The starting design is a 92-residue minibinder that lays its third and fourth helices across a largely helical face of the target, chloroplastic 2-phytyl-1,4-beta-naphthoquinone methyltransferase from Euphyllophyta.

Target: MASLPFSAPHLPGSRFKGRLVRCAGERQELFNRIAPVYDNLNDLLSFGQHRIWKRMAVSWSGAKPGDSVLDLCCGSGDLTFLMSEKVGCYGKVTGLDFSKKQLSIAISRQYVLSKACYNNIEWVEGDALDLPFSNGNFDAMTMGYGLRNVVDRRKALQEMFRVLKPGSRVSILDFNKSTQPLTALFQEWMIDNVVVPTATVYGLAKEYKYLKASINEFLTGKELEKLALETGFSNARHYEIGGGLMGNLVAAR

Starting design: MSAAEQMEELYQFYKEEYGEDNPLVIQMKEMADFVQKLVEKGITGLAKILVKSMREFGEFYETADPLERDDFRISAEETKKDIEEFEKFLNQ

Predicted starting complex, target first:
């Protein structure tokens, strides 16, 4: 009964959303509206580097050929496809997202891209706060642009810890709440003077002002490391990337 | 030392380590050219952030599994294209 009458836009190529497990309702509708515009803004905000950052996140996950892996808050599947390529045809990738619309876009992209290894992907609608998986199920995990938007970050990390095999890692890519004054000032300037005005042309100014607020209420890299350790991870390290504009938390069970 | 000089030093260091055809080195070259233009236009804050970003990527690349290093070849052309689009924005 999973009909997908609201198929993804017909444009080929990357319909990227670092899509995010969130409360239902307005936030989901917001992300659905900005999906077509987001690729242009990602290119502008990343200065062409967002593809590198996603591959770094996959590398930090420790995923290897043949592994069974989870891409949490997978959105339209960017990290899922990279994880699929990493683990290969004999591996298995689960892409989980709360948004049915994002999963339908991901399924459409899988079909259009038509790579043989993508047959190793299973898509699951679910909640990062209550994962529908057994303990110790996955060899590696990724989460791209999700943790900032989760209502209970501790619970999300607890669920990641629970479903991750002992000795395995999760790699979490998100915008960084910088403690460096120059970086924080520049990040805020970019949002106010580039992102919001550009998004205003597309009628999405309110949606991108949310980005600024969400970064301000996020945790610093040190606070993320501490939270992961308190959750039970044996090791946690936050890497600043993109000159401090982005961060990647690597936590080992 | 200016951001342009720092980026050029970083590029030359990795060029010597990995050679001109290496994916990281190609990326460093494109960024060195871009950072130079930014400094010439007085956009030094962004230039400094890009230098730091490329240093972070270089350090990651040094520790990456050699089999994974080629995964980063994707995009000298795409990086150049993305820089060109950003440069058009700057000229408005």
């Amino acid at each position: 009964m999973a009909s997908l009458p609201f198929s993804a836009p017909h444009l080929p190529g990357s319909r990227f959303k670092g899509r995010l497990v969130r409360c239902a309702g307005e936030r989901q509708e917001l992300f659905n509206r900005i999906a077509p515009v987001y690729d242009n803004l990602n290119d502008l905000l990343s200065f062409g580097q967002h593809r590198i950052w996603k591959r770094m996140a996959v590398s930090w996950s420790g995923a290897k050929p043949g592994d069974s892996v989870l891409d949490l808050c997978c959105g339209s599947g960017d990290l899922t496809f990279l994880m699929s390529e990493k683990v290969g045809c004999y591996g298995k990738v689960t892409g989980l997202d709360f948004s049915k619309k994002q999963l339908s876009i991901a399924i459409s992209r899988q079909y259009v891209l038509s790579k043989a290894c993508y047959n190793n992907i299973e898509w699951v609608e679910g909640d990062a706060l209550d994962l529908p998986f057994s303990n110790g199920n996955f060899d590696a995990m990724t989460m791209g642009y999700g943790l900032r938007n989760v209502v209970d970050r501790r619970k999300a990390l607890q669920e990641m810890f629970r479903v991750l095999k002992p000795g395995s890692r999760v790699s979490i890519l998100d915008f960084n709440k910088s403690t460096q004054p120059l970086t924080a000032l520049f990040q805020e300037w970019m949002i106010d003077n580039v992102v919001v005005p550009t998004a205003t042309v597309y009628g999405l100014a309110k949606e991108y002002k949310y980005l600024k607020a969400s970064i301000n209420e996020f945790l610093t890299g040190k606070e993320l490391e501490k939270l992961a350790l308190e959750t039970g991870f044996s090791n946690a390290r936050h890497y600043e990337i993109g000159g401090g504009l982005m961060g990647n938390l690597v936590a080992a069970r | 030392m200016s951001a342009a000089e720092q980026m050029e030093e970083l590029y030359q260091f990795y060029k010597e380590e990995y050679g001109e055809d290496n994916p990281l080195v190609i990326q460093m070259k494109e960024m060195a050219d871009f950072v130079q233009k930014l400094v010439e236009k007085g956009i030094t804050g962004l230039a400094k952030i890009l230098v730091k970003s490329m240093r972070e990527f270089g350090e990651f690349y040094e520790t990456a599994d050699p089999l994974e290093r080629d995964d980063f070849r994707i995009s000298a052309e795409e990086t150049k294209k993305d820089i060109e689009e950003f440069e058009k924005f700057l000229n408005q």

Nonpolar binder side chains cover the target's F47, I52, M56 and F186, while charged ones pair with its R51, K86 and E240. However plausible, the structures and binding effects described here are computed, not measured. Each candidate is built on, and compared with, the best design so far, called the template.

## Candidate 1: E56K+F60V

In helix 3, E56 hydrogen-bonds to the target's backbone at G242 and G243, and F60 rests against its M56, S59 and W60. The candidate comes out far behind in the prediction, with no reliable placement on the target. Lysine cannot accept hydrogen bonds as glutamate does, and valine covers less surface than phenylalanine; either could be responsible.

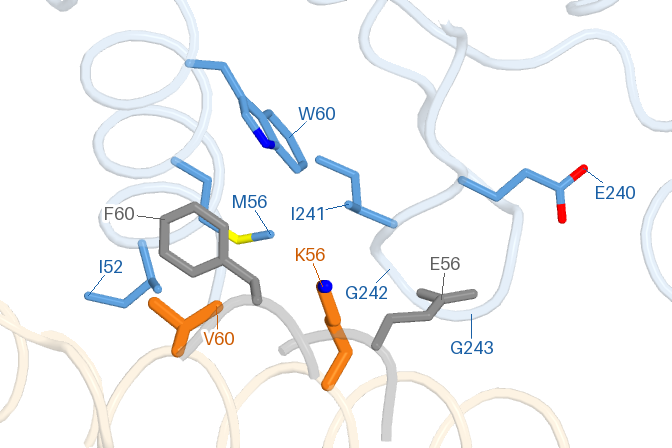
E56K+F60V near the target's M56, W60, G242 and G243, with old side chains gray, new ones orange and target residues blue. Each close-up shows one of several predicted models, with close polar atoms joined by dashes; the text counts only contacts that most of the models share.

## Candidate 2: S53H+S75W

S53, in helix 3, hydrogen-bonds to the target's Q49 and lies against its G242; S75, in helix 4, has no lasting partner. The prediction puts this pair far behind, and the binding geometry is uncertain. Rings replacing two small serines may crowd the interface.

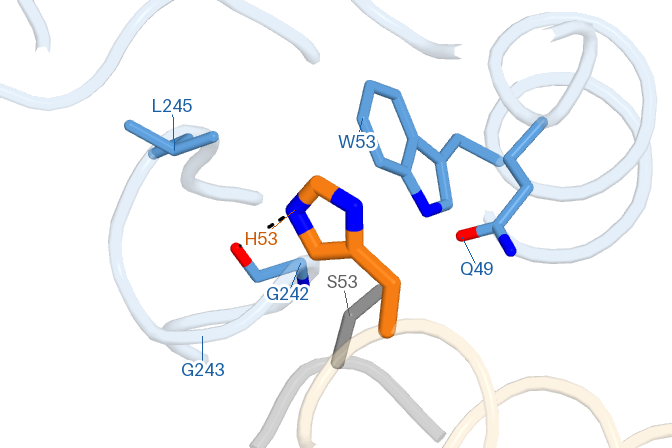
S53H beside the target's Q49, W53 and G242.

## Candidate 3: S75N+E78W

The unengaged S75 changes along with E78, which forms a salt bridge from helix 4 to the target's R51. This candidate comes out behind in the prediction. N75 reaches the target's I52 and W78 meets its D43 and R51, but the bridge disappears, as does another between binder K52 and target E240. The added contact may not repay the lost charge pairs.

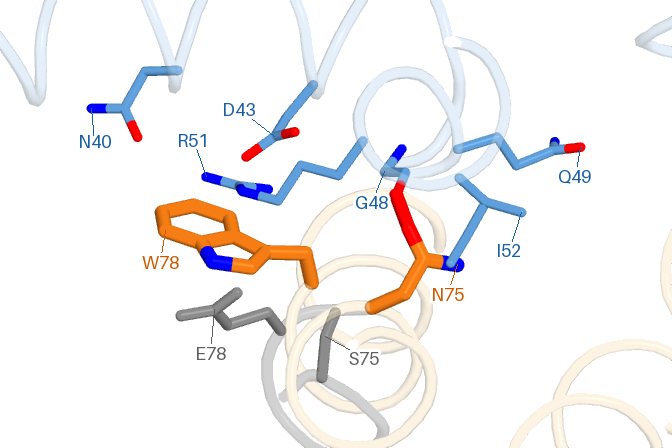
S75N+E78W near the target's D43, R51 and I52, with the old binder laid onto the new pose.

## Candidate 4: F72P+F89M

Both phenylalanines belong to helix 4, F72 covering the target's I52, R55 and M56, and F89 its L44 and V194. In the prediction the pair falls far behind, without a dependable pose. Proline probably disturbs the helix, although methionine's share cannot be separated.

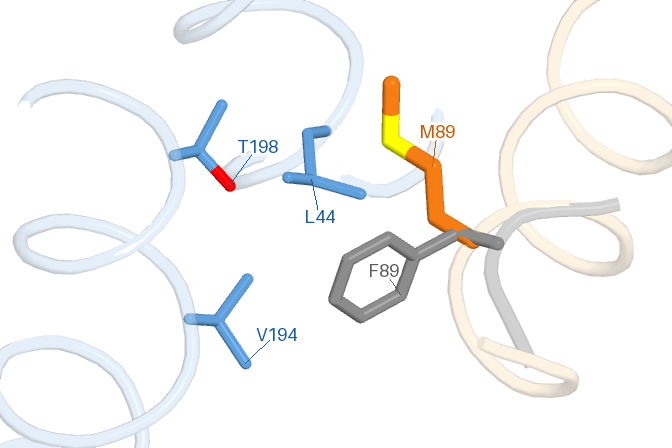
F89M near the target's L44 and V194, with the variant laid onto the earlier design's pose.

## Candidate 5: T79S

T79, in helix 4, only grazes the target's G48. The candidate comes out about level in the prediction, and the template stays. Serine settles against the same glycine, suggesting that threonine's methyl group adds little.

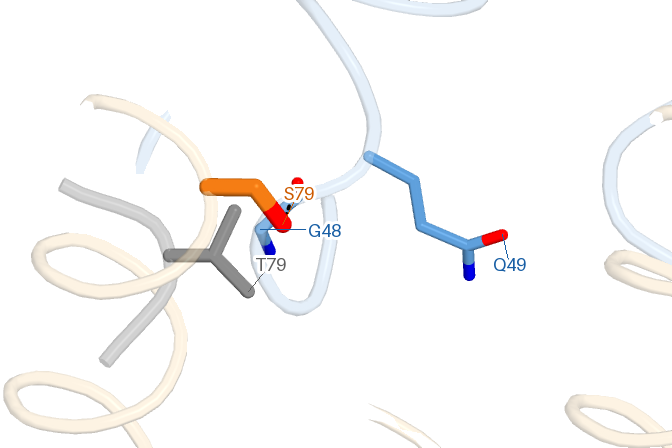
T79S beside the target's G48 and Q49.

## Candidate 6: S53Q+F72D

S53 supplies a hydrogen bond to the target's Q49, and F72 covers its I52, R55 and M56. Changing both leaves the candidate far behind in the prediction, with no trustworthy pose. Glutamine may be too long for the serine's space, and aspartate is a poor partner for a largely nonpolar patch.

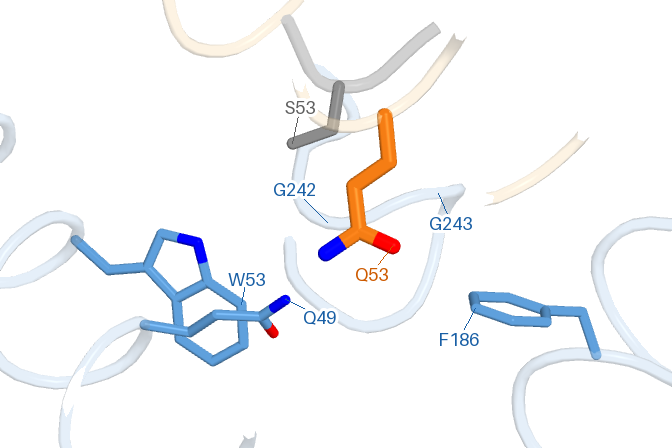
S53Q among the target's Q49, W53, G242 and G243.

## Candidate 7: D82Q

D82, in helix 4, touches the target's G48 and D43, placing two negative charges close together. The substitution comes out ahead in the prediction and enters the template. Q82 still meets the target's D43 and now reaches its L44 and F47. The neutral amide probably relieves repulsion, while the longer side chain finds nonpolar surface.

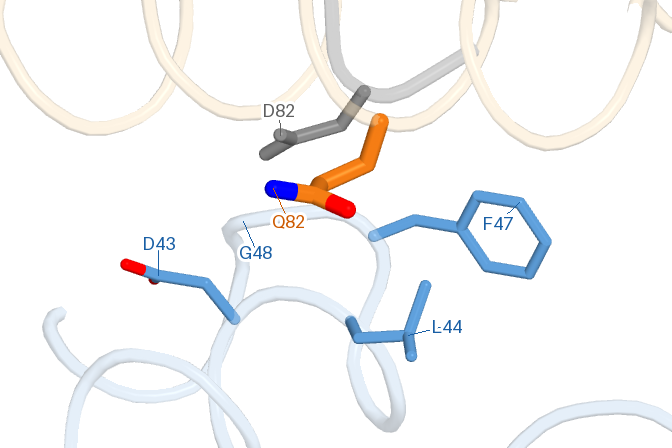
D82Q near the target's D43, L44 and F47, with the old binder laid onto the new pose.

## Candidate 8: S53W+L67I

S53 retains its bond to the target's Q49, while L67, in helix 4, merely brushes its R55 and E85. The prediction places this candidate far behind. I67 remains peripheral, but the tryptophan contacts the target's S46, F47, W53, G242 and L245. The serine's hydrogen bond is gone, and binder I49 loses the target's T183 and L245, so the ring may be displacing useful contacts.

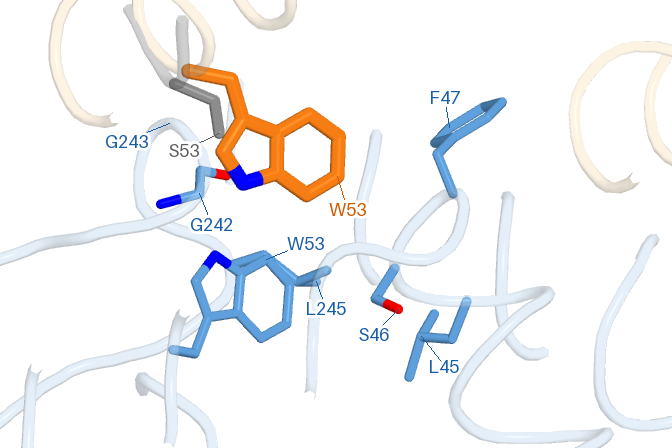
S53W among the target's S46, F47, W53, G242 and L245.

## Candidate 9: I74K

I74 leans from helix 4 against the target's R51. The prediction is essentially unchanged, and isoleucine stays. Lysine preserves the contact despite bringing like charges together, perhaps because its flexible chain lets the charged tip reach water.

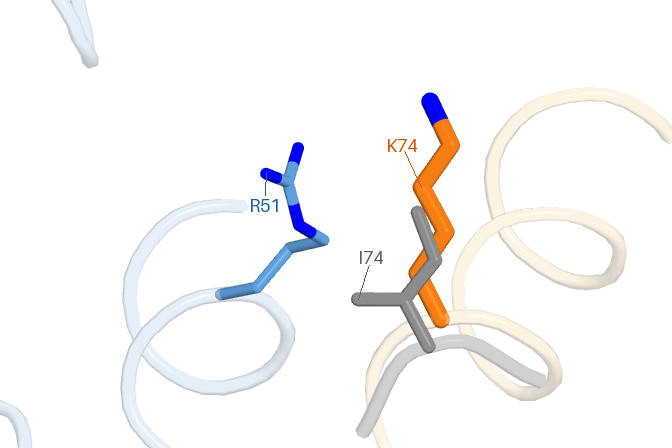
I74K beside the target's R51.

## Candidate 10: D71Q

In the current template, D71 in helix 4 forms a salt bridge with the target's R55. This single substitution comes out far behind in the prediction. Glutamine makes only glancing contact with the arginine, suggesting that the negative charge helps hold the helix in place.

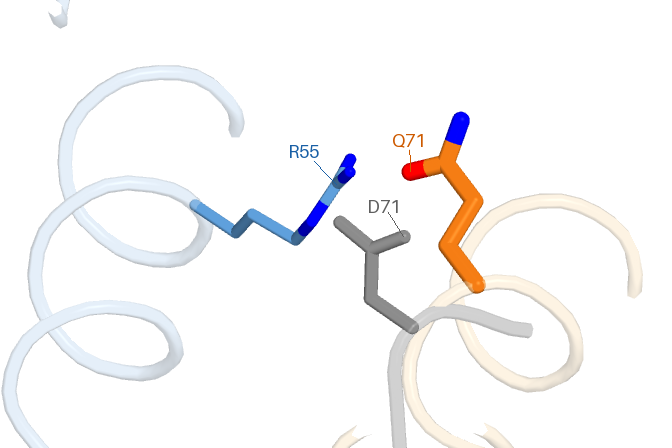
D71Q beside the target's R55, with the old binder laid onto the new pose.

## Candidate 11: Q82V

Q82 lies against the target's D43, L44 and F47. With valine, the design drops far behind in the prediction. V82 keeps the target's D43 and F47 but trades its L44 for G48. Removing charge is apparently not enough here: valine is shorter, lacks a polar tip and is less suited to a helix.

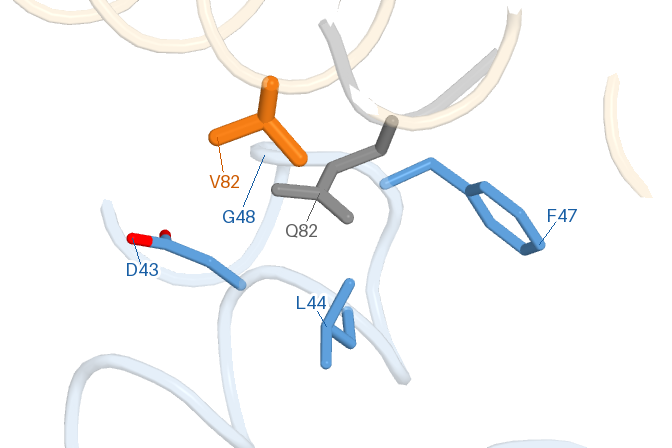
Q82V near the target's D43, L44, F47 and G48.

## Candidate 12: F57N+N91D

F57, in helix 3, contacts the target's Q49, I52, W53 and M56; N91, at the end of helix 4, has no persistent partner. The pair comes out ahead in the prediction, and both substitutions join D82Q in the template. N57 gives up the ring's broad contact for a hydrogen bond to the target's Q49, while D91 stays unengaged. A well-placed amide may suit this spot, but neither substitution is tested alone.

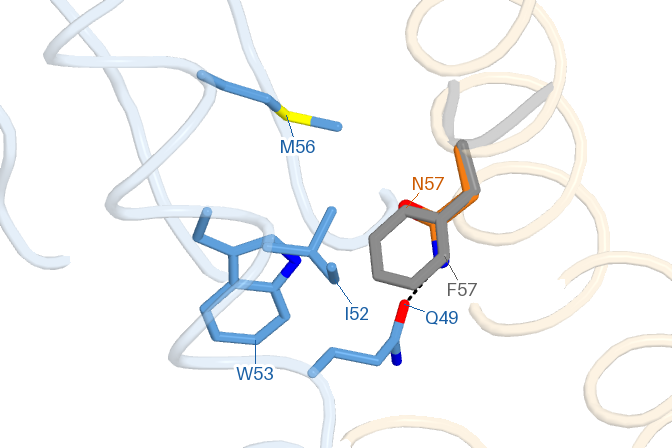
F57N near the target's Q49, I52, W53 and M56.

## Candidate 13: D71Y

D71 both rests against the target's R55 and pairs with its charge. Tyrosine comes out far behind in the prediction. The binder shifts, bringing Y71 against the target's I52, W53, M56 and W60, while binder L46 and I49 lose the target's F47 and F186, respectively. As with glutamine, losing the salt bridge is a likely cause.

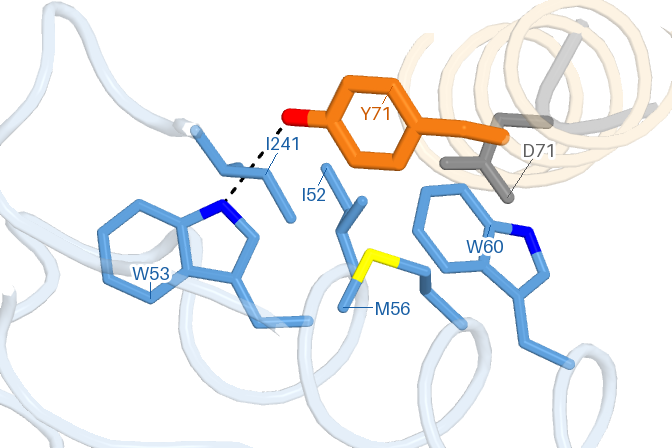
D71Y near the target's I52, W53, M56 and W60, with the old binder laid onto the new pose.

## Candidate 14: F60T+E68Y

F60 now spans the target's I52, R55, M56 and S59, and E68, in helix 4, touches its R55 and forms a salt bridge with its K86. The prediction leaves this pair far behind. T60 retains only the target's M56, and Y68 only its R55. Reduced nonpolar cover and the missing bridge could both contribute.

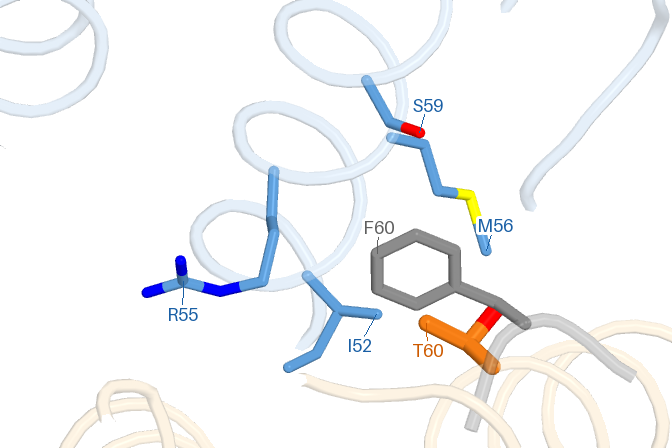
F60T near the target's I52, R55, M56 and S59.

## What the target asks of a binder

The best design is candidate 12, carrying F57N+D82Q+N91D, which comes out far ahead of the start in the prediction and has a confidently modelled interface.

Final design: MSAAEQMEELYQFYKEEYGEDNPLVIQMKEMADFVQKLVEKGITGLAKILVKSMRENGEFYETADPLERDDFRISAEETKKQIEEFEKFLDQ

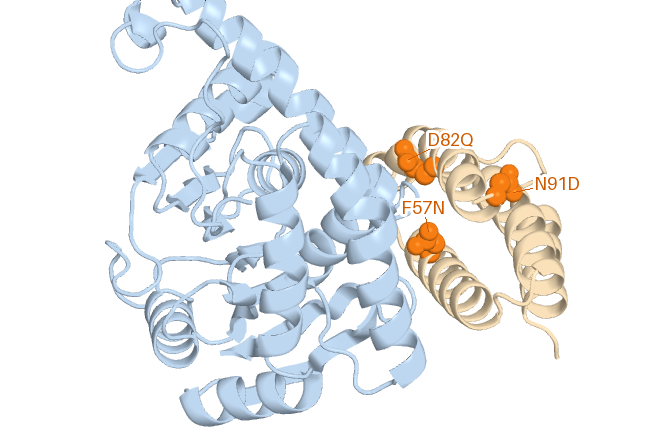
The final complex, with the target pale blue, the binder pale orange and side chains that differ from the start shown as orange spheres.

The predictions most directly favor two features of binder helix 4: an acidic side chain at 71, facing the target's R55, and glutamine rather than aspartate or valine at 82, beside its D43, L44 and F47. Binder positions 74 and 79 tolerate the substitutions tried.

Evidence from paired substitutions is less certain. It favors a small serine at binder position 53 and asparagine at 57, both bonding to the target's Q49, and phenylalanines at 60 and 72 over its I52. It also supports keeping binder E56 against the target's G242 and G243 backbone, and E68 near its K86. Binder L46, I49, L50 and F86, never varied, provide nonpolar cover around the target's F47 and F186.

The predictions discourage enlarging binder position 53, shrinking 60, neutralizing 71 and introducing proline into helix 4. Bulky rings that gain contacts at the expense of established polar pairings also fare poorly in these models.